Designing a minibinder for a LysR-type protein

A lone histidine supplies the only aromatic ring in this site, which spans helices, strands and loops of an HTH LysR-type domain-containing protein from Pseudomonadota. All structures and binding effects described here are computed by a model, not measured.

The target sequence: MSVQPPRPRLPPLNALRAFEAAARHESFLHAAEELGVTPGAVAQQVKALEAWLRYPLFIRLAQGLRLTERGRAVLPALAGAFDALGLAVQEMRAASLRQEIRIAALPCLAQLWLAPRLARLRAAFPGLQVSVTAQEQPPNMRREPFELALFYLDSPVPGAEAVVLAEDTLFPVCSPALLQAQPLAEPRDLARHVLLRDTAWAGDWPAWLDAAGVAGIDPARGPAFSLYSLALQAAIEGGGVLIGRATLVDDPIRHGLLAAPLAPRLPAATRLTLLVPERLRHAPPMPELVAWMRAEAGR

The starting binder, 78 residues long: MYKRLLLKAADGSPVALFRYDPDLRPRVIAVENDDGTFNITVQLLDEDGEPVFSMHMVADDFDHAVSDDGPVPVVRFR

Predicted complex (target, then binder):
């Protein structure tokens, strides 16, 4: 077996780190705060790197710091290399006996999809420690320490494979008891019902009413909820009619807690989507975990 | 069957609701902020007391938590 050739010589790694941090912050001061050094030290490291490269990376302006064209061109490869190094160091530090899976999820998905399934997930993967963080936006899967993310999405996210778990539909749901007290046989009957609203999905009622061809119903009269799970519980308790998503309401309907009395089911613009970092997609236990998630969504 | 966890404000109005596996136990951590809002962490714990679910939220008001099994412990900080 021949010995592989040595890697190319590099400038000082501190100089590369100083450049990357200063570029990302557009500020030697903020880069210095991140790196735990003085702004003068950051400036000296960047100057040393520029000398080694024999071209400038920054233009110093009266109001701050700007990348040169050349600095902008080389930054993505360098940032990617530091991301890879950071993940390798995280692997070195994760010498514990437990593998951790950190999931970012939209609040309603955390509350209504993941939390009910956590015991089965743990039984299927007994060596996994799972934690869920609820947030409104998908994380940066390349830089934040999440192994999975669960969101309603319509487009790809850089640095992650998007695994579509389900297509979704929008339609009104309410308790069966509400229907016995006040019939809901056609969309116009909604004028006589309380329309429950989720503030994050304020467009759901207008979109469904338009698709159903109904004019003259103002959903803004009804109560608004800051969390979809609260709106859903209000619908289960007979407090009104809610626009359900099949991915969240099919189970309550199957168990008789909700009914869907009106015909049009509007295709949702977004789909229930699992994001998997490209770096982890084929590393155990990710293939098995993704397959498990697909199976749970298909129930 | 799933159990329900409900977080409530002082006036009894709902703040958040969770459905969870009966094999897990809920715990709530509340940090009152300077502006009178609350940072709330809801945890579901396994049989060893380890959190297997953690959700963070902010609420304008919060007082207590209940589940289908009765009152739920709340750990409070300022």
């Amino acid at each position: 077996m021949s010995v592989q050739p040595p890697r190319p010589r590099l400038p000082p790694l501190n100089a590369l780190r100083a450049f990357e941090a200063a570029a990302r912050h557009e500020s030697f001061l903020h880069a210095a705060e991140e790196l735990g050094v003085t702004p003068g030290a950051v400036a000296q490291q960047v100057k040393a790197l520029e000398a080694w490269l024999r071209y400038p990376l920054f233009i110093r302006l009266a109001q701050g710091l700007r990348l040169t064209e050349r600095g902008r061109a080389v930054l993505p490869a360098l940032a990617g290399a530091f991301d890879a190094l950071g993940l390798a160091v995280q692997e070195m530090r994760a010498a514990s006996l437990r593998q951790e899976i950190r999931i970012a999820a939209l609040p309603c998905l955390a509350q209504l999809w993941l939390a009910p399934r956590l015991a089965r997930l743990r039984a299927a993967f007994p060596g996994l420690q799972v934690s869920v963080t609820a947030q409104e936006q998908p994380p940066n899967m390349r830089r934040e320490p999440f192994e999975l993310a669960l969101f309603y999405l319509d487009s790809p996210v850089p640095g992650a494979e998007a695994v579509v778990l389900a297509e979704d539909t929008l339609f009104p749901v309410c308790s069966p008891a509400l229907l016995q007290a006040q019939p809901l046989a056609e969309p116009r009957d909604l004028a006589r019902h309380v329309l429950l609203r989720d503030t994050a999905w304020a467009g759901d009622w207008p979109a469904w009413l338009d698709a159903a061809g109904v004019a003259g119903i103002d959903p803004a009269r009804g109560p608004a909820f800051s969390l979809y799970s609260l709106a859903l519980q209000a619908a289960i308790e007979g407090g009104g009619v809610l626009i359900g998503r099949a991915t969240l309401v099919d189970d309550p309907i199957r168990h008789g807690l909700l009914a869907a009395p009106l015909a049009p089911r509007l295709p949702a613009a977004t789909r229930l989507t699992l994001l998997v970092p490209e770096r982890l997609r084929h590393a155990p236990p990710m293939p098995e975990l993704v397959a498990w998630m697909r199976a749970e969504a298909g129930r | 069957m799933y159990k329900r966890l409900l977080l409530k404000a002082a006036d009894g109005s709902p703040v958040a609701l969770f459905r969870y596996d009966p094999d897990l136990r809920p715990r709530v951590i509340a940090v009152e902020n300077d502006d009178g809002t609350f940072n709330i962490t809801v945890q579901l714990l396994d049989e060893d007391g380890e959190p297997v679910f953690s959700m963070h939220m902010v609420a304008d008001d919060f007082d207590h938590a209940v589940s289908d099994d009765g009152p739920v412990p709340v750990v409070r900080f300022r």

The model cannot place this starting design on the target with confidence. Each trial mutates the running best and is compared with it.

What does Leu17Lys do in the binder's second strand? Predicted affinity is lower, and the mutation is dropped. A hydrophobic side chain becomes a charged one, but neither version has a reliable pose, so no contact explains the result.

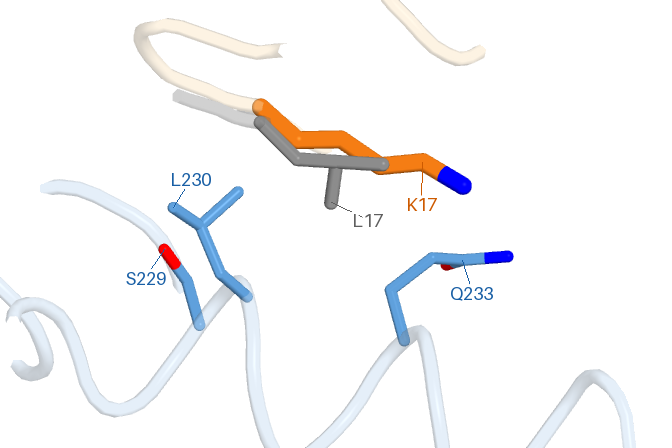
Leu17Lys with target Ser229, Leu230 and Gln233, showing the old side chain in gray, the new one in orange and target residues in blue. Throughout, dashed lines are the polar contacts of just the one model drawn; some don't hold up in repeat predictions, and the text doesn't count them.

How does the binder fare with Asp21Arg in a loop and Phe53Gln in its fifth strand? It is less likely to bind, by the model. The pose stays uncertain, and the charge reversal cannot be separated from the loss of the ring. The starting design remains the running best.

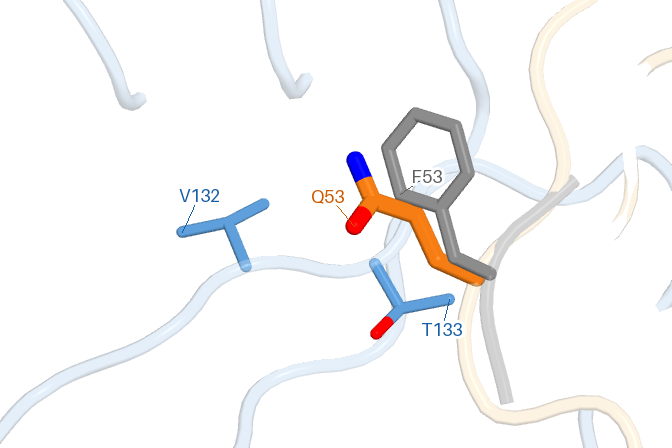
Phe53Gln with target Val132 and Thr133, the old binder laid onto the new pose.

What about Leu17Phe with Met55Phe, in the second and fifth strands? Predicted affinity is higher, and both are kept. A credible pose now appears: binder Phe17 rests against target Gln233 and makes a backbone hydrogen bond to Gln111, while binder Phe55 meets Pro107, Gln111 and Ala134. Broad, rigid rings may help seat the strands, though neither is tested alone.

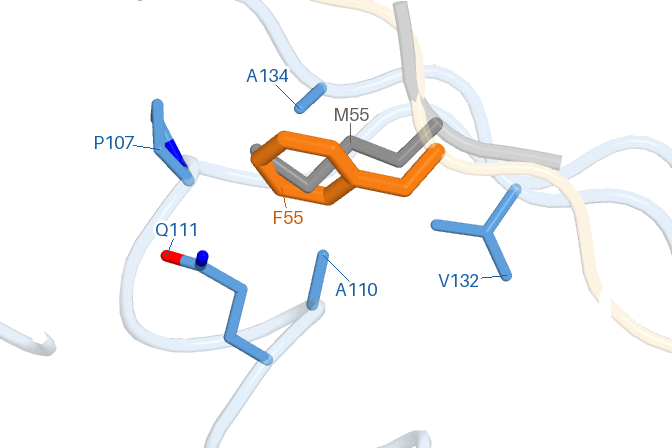
Met55Phe with target Pro107, Ala110, Gln111, Val132 and Ala134.

What follows from Asp21Pro in the binder loop? It is predicted to be helpful and joins the running best. Aspartate touches only target Ala119, whereas proline lies against Pro116, Leu118 and Ala119. Its nonpolar ring probably suits this greasy helical patch and may stiffen the loop. Binder Asp23 also gains a salt bridge to target Arg122.

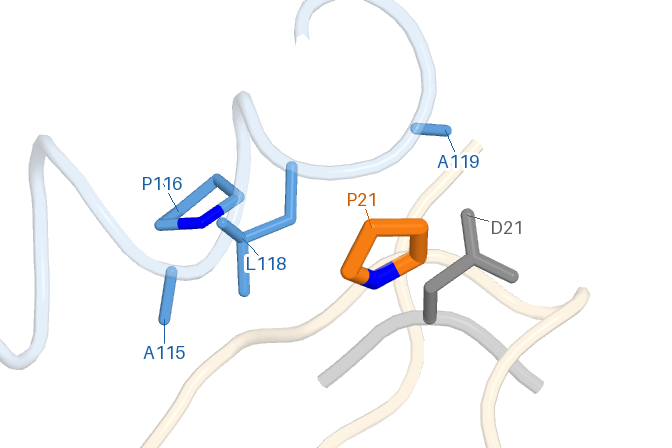
Asp21Pro with target Ala115, Pro116, Leu118 and Ala119.

How do Phe17Glu, Asp23Thr and Phe55Met act together? Predicted affinity is far lower, so none is kept. The model can no longer place the binder reliably. Gone are Phe17's contacts with target Leu112, Ser229 and Gln233, Asp23's salt bridge, and Phe55's contacts around Ala110 and Gln111. Any of these losses could contribute.

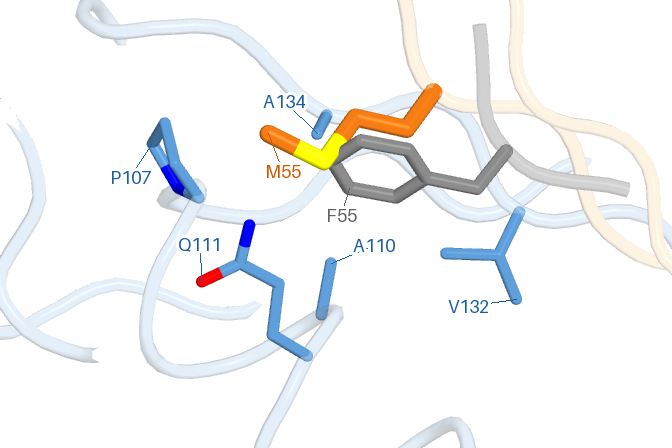
Phe55Met with target Pro107, Ala110, Gln111, Val132 and Ala134.

What is the effect of Leu6Pro in the binder's first strand? The design is much less likely to bind, by the model, and is discarded. Leu6 has no consistent target contact, yet with proline the whole pose becomes uncertain. Proline lacks the backbone NH used in strand pairing, so damage to the binder's fold is a plausible cause.

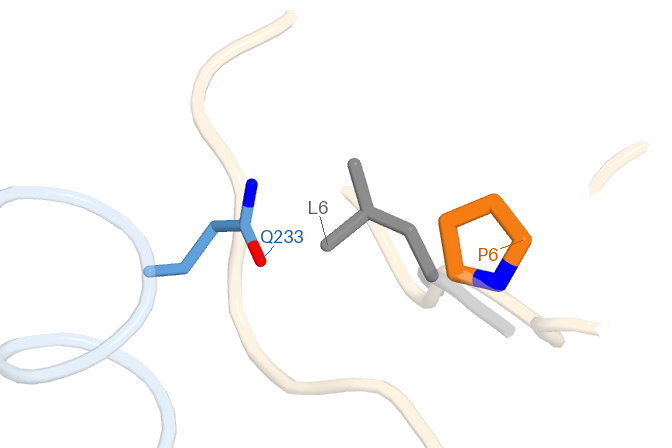
Leu6Pro with target Gln233.

And His56Trp, in the fifth strand? It is predicted to be harmful, so histidine stays. His56 grazes target Val132 and Ala134, and tryptophan merely adds a light touch on Thr133. The larger ring seems to find no pocket along this target strand, but these faint contacts do not explain the decline.

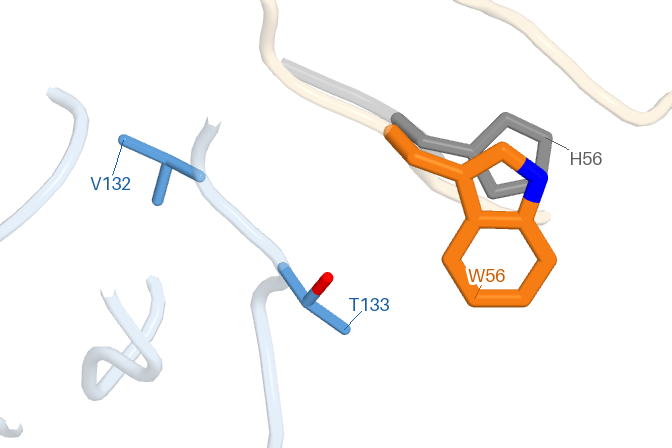
His56Trp with target Val132 and Thr133.

What happens with Arg19Phe in the second strand? Predicted affinity is far higher, giving a new running best. Arginine only skims target Gln111, Ala115, Pro116, Asp251 and Pro252. Phenylalanine nestles among Leu112, Pro116, Leu232, Ile236, Pro252 and Leu257, and its backbone hydrogen-bonds to that of Gln111. This hydrophobic pocket appears to suit a ring much better than a charge. Binder Met1 also settles against target His255.

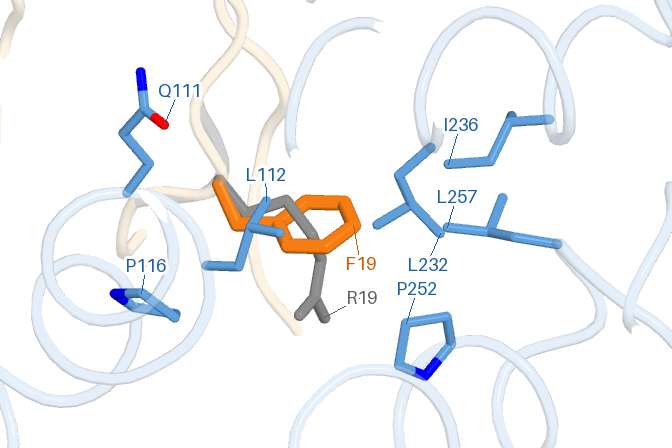
Arg19Phe with target Gln111, Leu112, Pro116, Leu232, Ile236, Pro252 and Leu257, the old binder laid onto the new pose.

Where do the strand mutations Arg4Leu, Glu32Lys and Phe53Met lead? They are predicted to be very harmful and are dropped. Position 4 loses its light touch on target Ile236 and Leu257, and position 32 has no regular contact either way. Met53 keeps target Leu118 and Val132 and adds Val130, but gives up Ala110 and Ala115. Binder Phe55 shifts, and Phe17 loses its backbone hydrogen bond to target Ser229. The missing ring may matter, as may the altered charges.

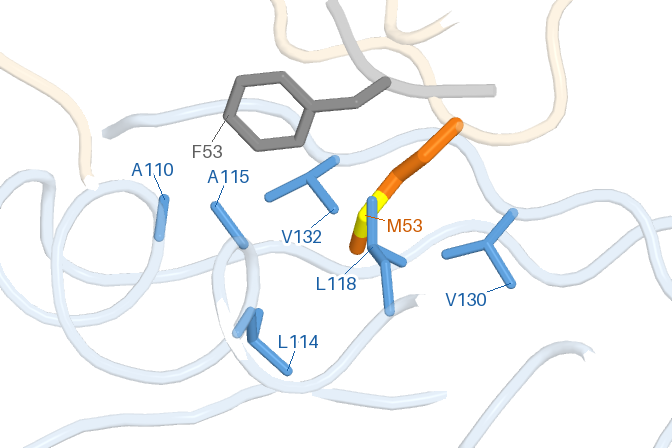
Phe53Met with target Ala110, Leu114, Ala115, Leu118, Val130 and Val132.

What comes of Tyr2Ser, Ala16Ser and Phe17Ser? Predicted affinity is much lower, and the running best stands. Binder Tyr2 lies against target Pro116 and Asp251, while serine only brushes Pro116. Ser16 and Ser17 form hydrogen bonds to target Gln111 and Gln233 respectively, but position 17 loses Leu112 and Ile236, and binder Phe19 loses Leu232 and Pro252. The new bonds apparently cannot repay the lost packing.

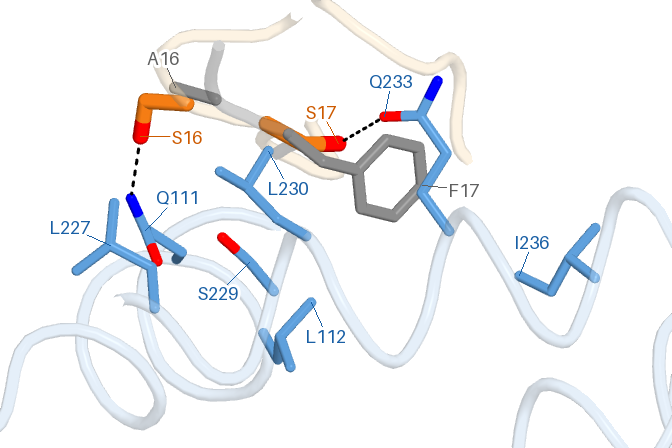
Phe17Ser and Ala16Ser with target Gln111, Leu112, Ser229, Gln233 and Ile236.

How does the combination of Phe17Thr, Val31Leu and Ser54Gln compare? The binder is far less likely to bind, by the model, and all three are set aside. Thr17 retains only target Ser229, and binder Phe19 again loses Leu232 and Pro252, suggesting that the two rings support each other. Position 31 makes no lasting contact before or after. Gln54 gains backbone hydrogen bonds to target Val130 and Val132, seemingly too little to compensate.

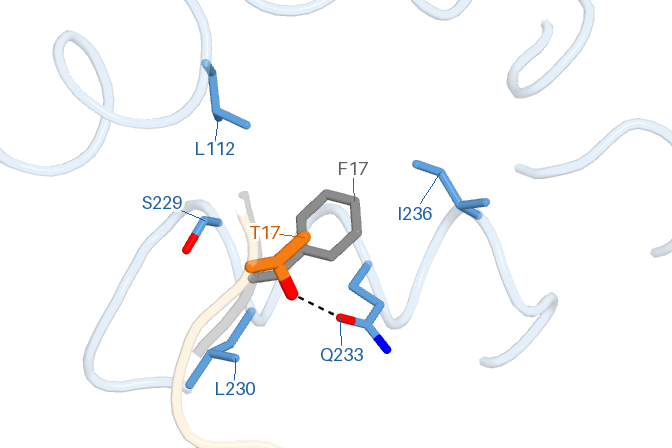
Phe17Thr with target Leu112, Ser229, Leu230, Gln233 and Ile236.

What does Leu6Ile change? It is predicted to be harmless, with no clear gain, and leucine stays. A glancing contact with target Gln233 becomes closer. Unlike proline, isoleucine is well suited to a strand, which probably explains the tolerance.

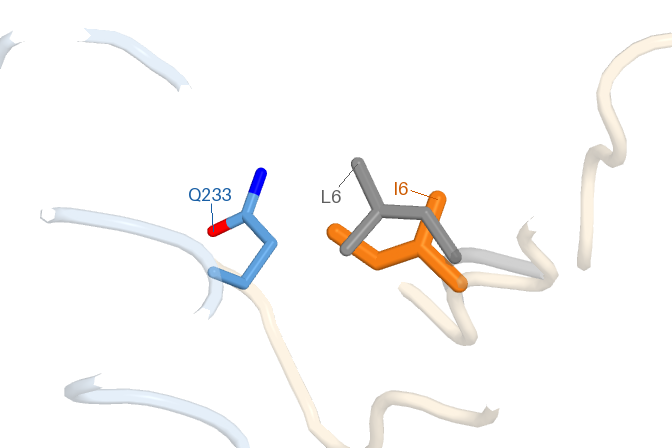
Leu6Ile with target Gln233.

What is the result of Leu44Glu, Val52Ala and Pro73Arg? Predicted affinity is higher, and all three are carried forward. In the fourth strand, position 44 trades light contact with target Ala115 and Leu118 for light contact with Arg122, whose charge could favor glutamate. Val52 leans on Arg122, whereas Ala52 pairs its backbone with target Val130, perhaps because the smaller side chain lets the strands approach. Loop position 73 has no regular target contact in either form. Binder Tyr2 also gains a hydrogen bond to target Asp251. No single mutation can take the credit.

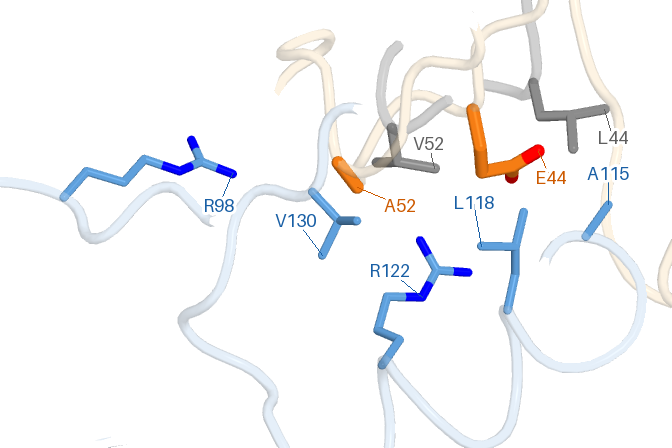
Val52Ala and Leu44Glu with target Arg98, Ala115, Leu118, Arg122 and Val130.

What does Pro14Tyr do in a binder loop? Predicted affinity is essentially unchanged, so proline stays. Proline grazes target Leu230, while tyrosine lies against Gln233 and Glu237 and hydrogen-bonds to the latter. These added contacts do not explain the flat result.

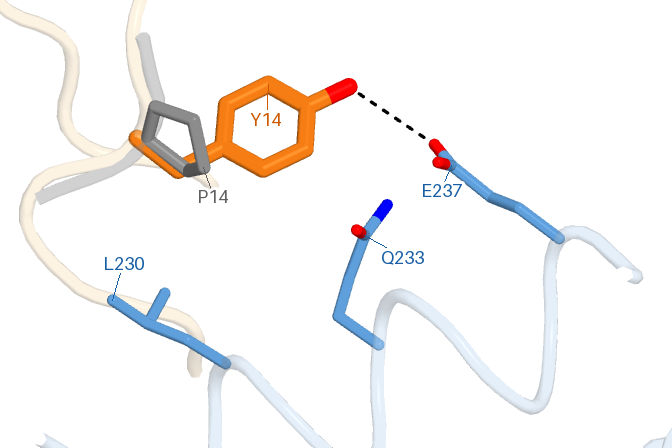
Pro14Tyr with target Leu230, Gln233 and Glu237.

The overall best carries Leu17Phe, Arg19Phe, Asp21Pro, Leu44Glu, Val52Ala, Met55Phe and Pro73Arg. It has a confidently modelled interface and far higher predicted affinity than the start.

Its sequence: MYKRLLLKAADGSPVAFFFYPPDLRPRVIAVENDDGTFNITVQELDEDGEPAFSFHMVADDFDHAVSDDGPVRVVRFR

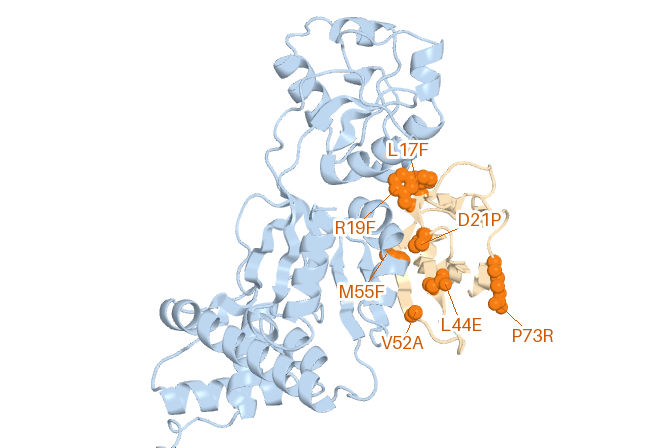
The final complex, with the target in pale blue, the binder in pale orange and side chains that differ from the start as orange spheres.

What does this target want from a binder? The predictions favor aromatic packing alongside strand pairing. The clearest case is binder Phe19, in the hydrophobic pocket around target Leu112, Leu232 and Ile236. Beside it, Phe17 covers Ser229 and Gln233, while Pro21 fits the patch at Pro116, Leu118 and Ala119, and Tyr2 reaches Asp251 and Pro252. Binder Phe53 and Phe55 flank target Leu118, and the backbones of binder residues 52, 54 and 56 pair with target Val130, Val132 and Ala134, with a small alanine accepted at 52.

The predictions disfavor proline at binder position 6, tryptophan at 56 and arginine at 19. They also argue against small or charged residues at 17 and against giving up the rings at 2, 53 and 55, although that evidence comes from combined mutations or uncertain poses. Extra hydrogen bonds are not predicted to make up for lost hydrophobic packing.